Editing a minibinder against a Flavobacterium T9SS type A sorting domain-containing protein

Our target was a T9SS type A sorting domain-containing protein from Flavobacterium sp., taken as this sequence: PNEPSFGPYSKACTIKTPMQARAIASDVQLEVVNVFEALAYPNPFAENFKLDVKTNSEASIQVRVYDMIGKLVEDKMINASDIQNFELGNQYPSGVYNVIVSQESNTKTLRVIKR

Our starting point was a minibinder of 67 residues: SARERLLRLMREQMRSMEQDIRDLQDFDRYLREAGAPEDSQREVRNRIAIKQRALARVKRQYAEVAQ

The binder's two helices lay across a site made of strands, loops and a helical stretch. On the strands, binder F27 rested against target Y66, N98 and I100, and binder D20 formed a salt bridge with target K108. The binder's turn met the target loop from M68 to K71, while binder L6 and M10 leaned on the helix around target V28.

Every structure and outcome here was predicted by computation, and none was checked at the bench. I'll call the best design at each point the parent.

Trial 1 was R47D. The arginine had hydrogen-bonded to target T107 and the backbone of target E104. The predicted verdict was a gain, and the edit was kept. The aspartate formed a salt bridge with target R64, suggesting that an acid suited this spot enough to outweigh the lost bonds.

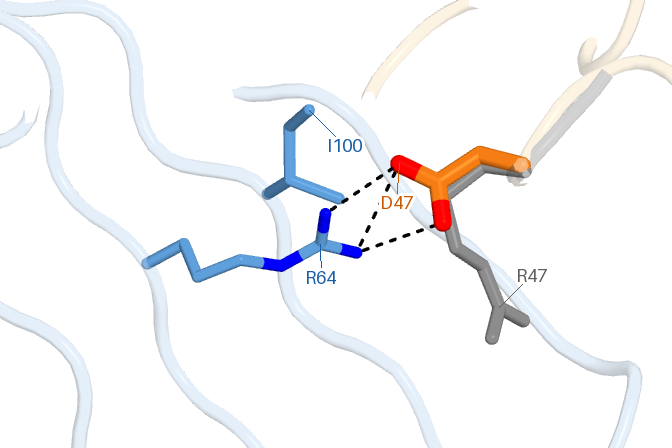
R47D near target R64 and I100, with the old binder laid onto the new pose, the old side chain gray, the new one orange and target residues blue. In every panel, a dashed line is a polar contact in that particular model; the text goes by what most predictions agree on, which may be fewer bonds.

Trial 2, E43L, replaced a glutamate hydrogen-bonded to target Y66. This variant was predicted to be a far weaker binder than the parent. Leucine lay against target R64, but offered neither a hydrogen bond nor a complementary charge, which probably explained the cost.

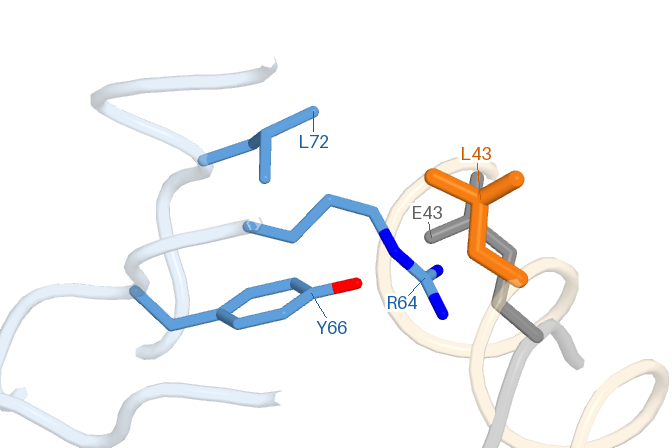
E43L beside target R64, Y66 and L72.

Trial 3 was E43L/Q61L/E64A. Binder E43 and Q61 had hydrogen-bonded to target Y66 and E31, respectively; binder E64 had no regular partner. Computed affinity fell sharply. In a shifted pose, L43 met target R64, L61 met target D27, V28 and E31, and A64 grazed target I24. The added edits evidently failed to offset E43L.

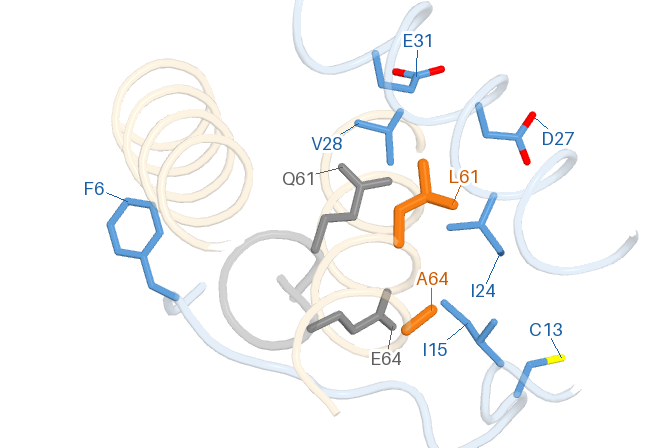
Q61L and E64A with target I24, D27, V28 and E31.

Trial 4, K59R, changed a lysine with no lasting hold on the target. Modelled binding paralleled the parent's, and the parent stayed. The arginine found no partner either, as one might expect of a conservative swap outside the interface.

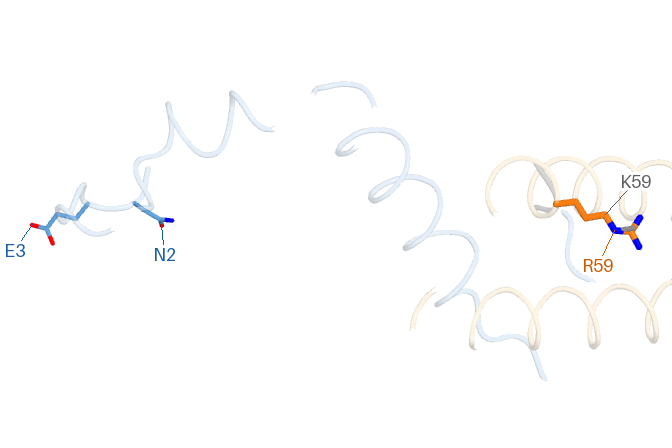
K59R with target N2 and E3.

Trial 5 was L9I/E43K/R57M. Binder L9 had no stable contact, E43 bonded to target Y66, and R57 brushed target S105. The predicted verdict was strongly unfavorable. The binder moved, with I9 grazing target V33, K43 against target R64 and L72, and M57 free. A positive charge beside R64 was a plausible cause, though it was not isolated.

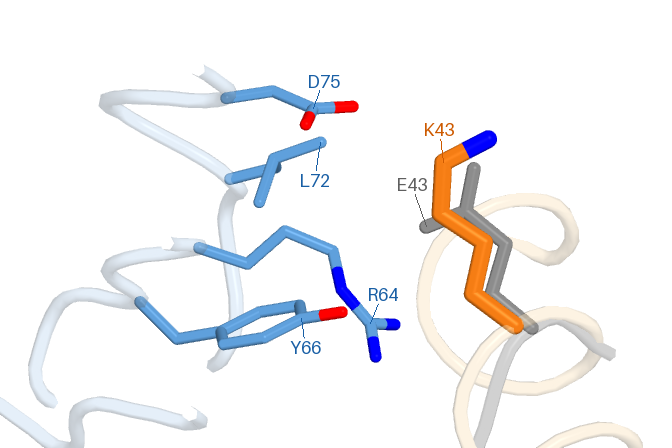
E43K among target R64, Y66, L72 and D75, with the old binder laid onto the new pose.

Trial 6 was M10F/K51Y/Q67M. Binder M10 had rested on target V28 and V32, K51 had skimmed target S105 through T107, and Q67 was unengaged. So edited, the binder was expected to bind far less strongly. No reliable pose emerged, so contacts could not tell us which edit mattered.

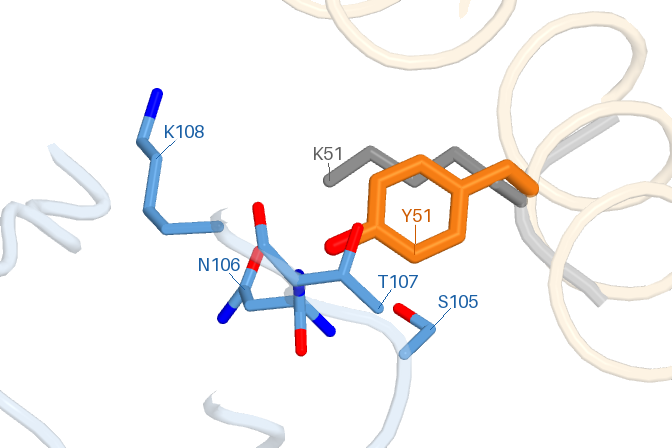
K51Y near target S105 through K108, with the variant laid onto the parent's pose.

Trial 7 was L24K/S40A/R57K. Binder S40 had pressed on target Y66 and hydrogen-bonded to the backbone of target G70. L24 had grazed target I100, T107 and T109, and R57 target S105. The computed verdict was a heavy loss, and the binder's placement became uncertain. Removing the serine hydroxyl or adding charge at position 24 may have contributed.

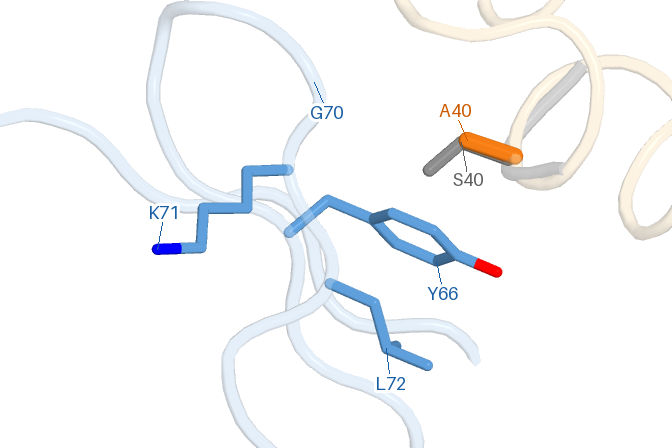
S40A near target Y66, G70, K71 and L72, overlaid on the parent's pose.

Trial 8 was L9F/F27E/Q61H. Binder L9 lacked a regular partner, F27 covered target Y66, N98 and I100, and Q61 bonded to target E31. The variant was a far weaker binder in the prediction, with no dependable pose. I suspect the acid on that largely nonpolar patch, though the edits came together.

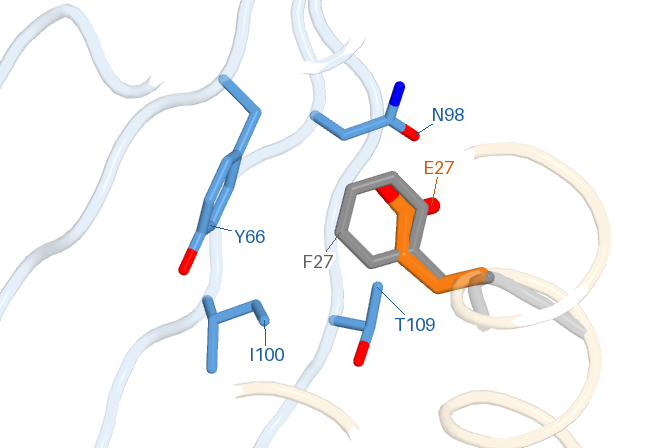
F27E against target Y66, N98, I100 and T109, overlaid on the parent's pose.

Trial 9, A34I, changed an alanine that made no consistent contact. Predicted affinity rose, and the edit joined the parent. Isoleucine reached target I69, probably adding hydrophobic contact beyond alanine's reach. Elsewhere, binder L6 gained contact with target A25 and binder S16 bonded to target K108, while binder Y30 and L31 lost their packing against the target loop.

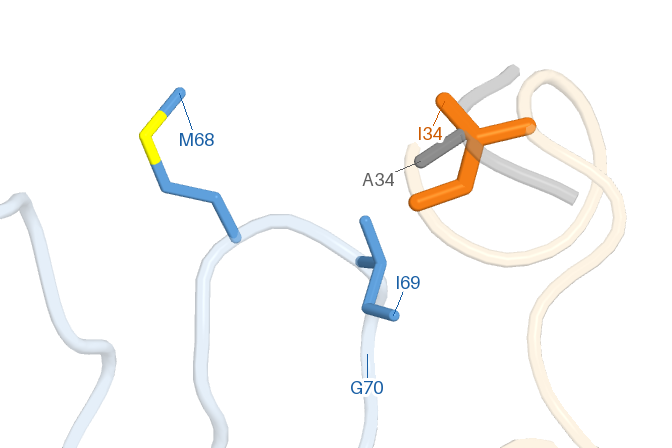
A34I beside target M68, I69 and G70.

Trial 10 was K51A/V58T/Q61L. Binder K51 had skimmed target S105 through T107, V58 had no firm contact, and Q61 now rested on target V28. Modelled binding outperformed the parent's, and all three edits were carried forward. The pose shifted, leaving A51 just touching target S105, T58 free and L61 grazing target E31. These faint contacts did not explain the gain.

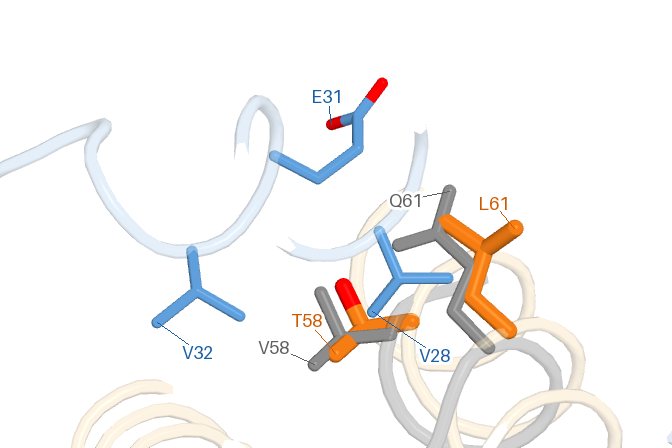
Q61L and V58T with target V28, E31 and V32.

Trial 11, L24R, replaced a leucine seated against target T107. Here the predicted verdict was strongly unfavorable, and the binder could not be placed reliably. A long, charged side chain probably fitted poorly against these strands, which would also agree with the earlier variant containing L24K.

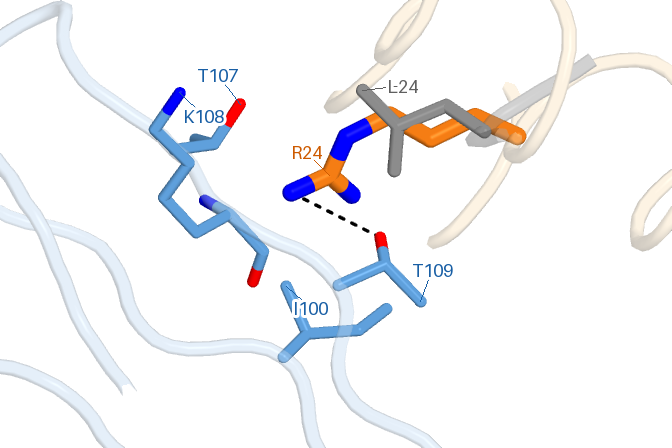
L24R near target I100, T107, K108 and T109.

Trial 12 was D23E/F27G/A54K. Binder F27 had covered target Y66, N98 and I100, while D23 brushed target T109 and A54 target S105. With these edits, the binder was expected to hold far less tightly, and no convincing pose appeared. Losing the aromatic ring was again a likely cause, though never tested alone.

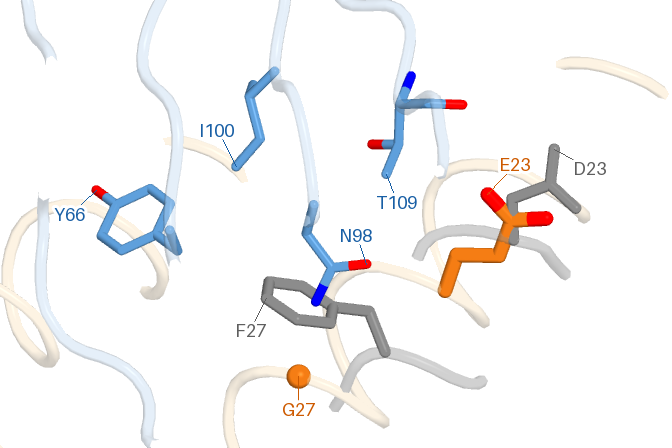
F27G and D23E with target Y66, N98, I100 and T109.

Trial 13, R60N, changed an arginine with no persistent target contact. The computed verdict was neutral, and the parent was retained. Asparagine was equally unengaged, so this charge seemed to matter little.

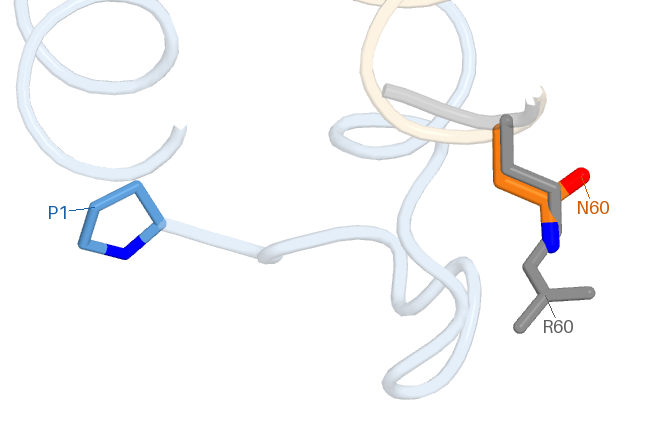
R60N with target P1.

Trial 14 was L6K/I34S/E43R. Binder L6 had leaned on target V28 and Q29, and I34 on target I69; E43 by now only brushed target R64 and Y66. The variant was predicted to be a weaker binder. In an altered pose, K6 met target L30, S34 lost contact, and R43 formed a salt bridge with target D75. That bridge apparently could not repay the combined changes.

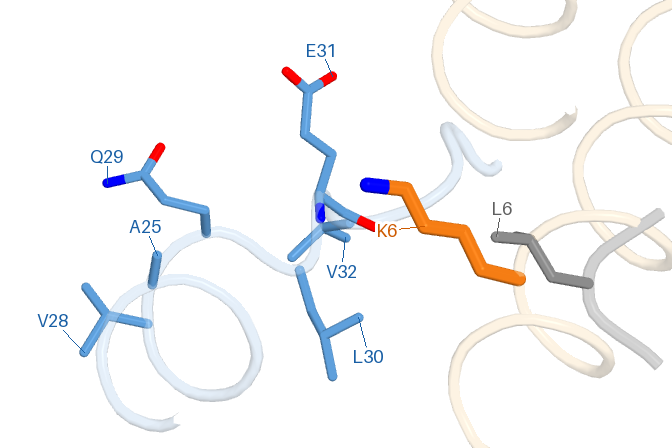
L6K near target A25 and V28 through V32.

Trial 15, L61F, replaced a leucine that grazed target E31. Predicted affinity stayed about level, and the parent stood. The binder shifted and its Q13 met target V33, but the new ring found no partner, suggesting little use for extra bulk here.

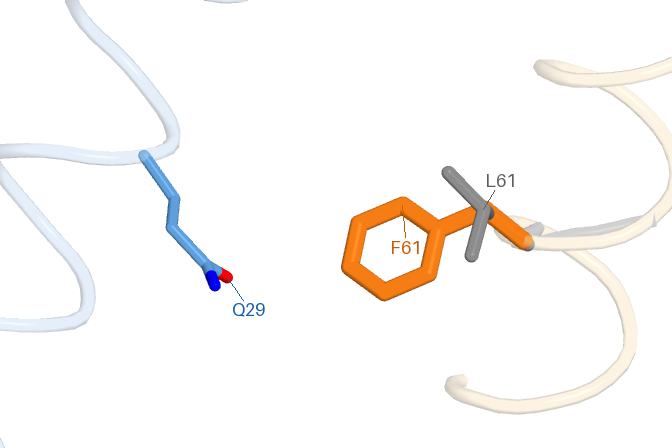
L61F with target Q29, the old binder laid onto the new pose.

Trial 16 was Y30F/L31Y/K59I. Binder Y30 had hydrogen-bonded to the backbone of target M68, L31 had skimmed target G70, and K59 was free. Modelled binding fell far short of the parent's. F30 lay against target M68 without the bond, Y31 met target Y66 and G70, and I59 stayed free. The missing hydroxyl or the added bulk could have been responsible.

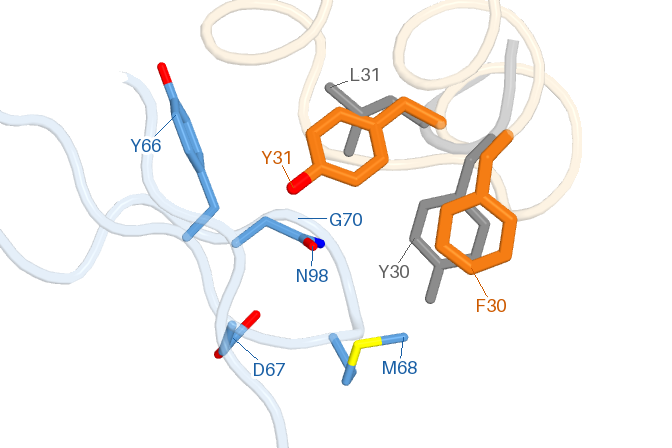
L31Y and Y30F with target Y66, D67, M68, G70 and N98.

The best design overall came from trial 10. It carried A34I/R47D/K51A/V58T/Q61L and was predicted to bind far better than the start: SARERLLRLMREQMRSMEQDIRDLQDFDRYLREIGAPEDSQREVRNDIAIAQRALARTKRLYAEVAQ

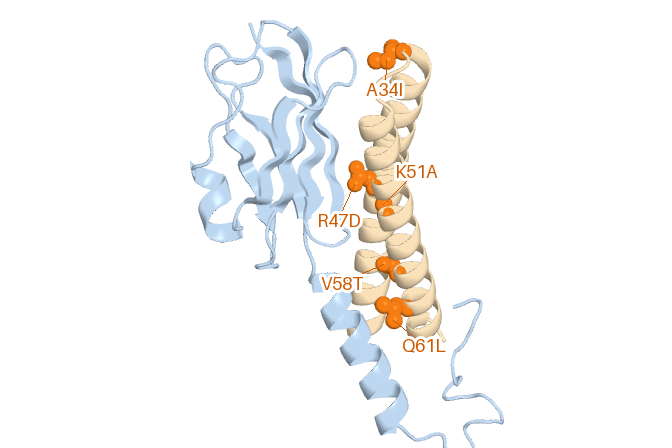
The final complex, with the target pale blue, the binder pale orange and side chains that differ from the start as orange spheres.

So what did this target want? The predictions favored an acid at binder position 47, facing target R64, and a hydrophobic side chain at 34, reaching target I69. They also favored keeping the binder's glutamate at 43 and leucine at 24. Single edits supported each of these.

Less directly, they favored an aromatic ring at binder 27 over target Y66, N98 and I100, and hydroxyls at binder 30 and 40 for the target loop's backbone. The final interface also kept binder D20 paired with target K108, and nonpolar binder L6 and M10 on the target helix. Single edits at binder 59, 60 and 61 changed little. The things to avoid, by these predictions, were positive charge at 24, losing the acid at 43 and, probably, stripping the ring from 27.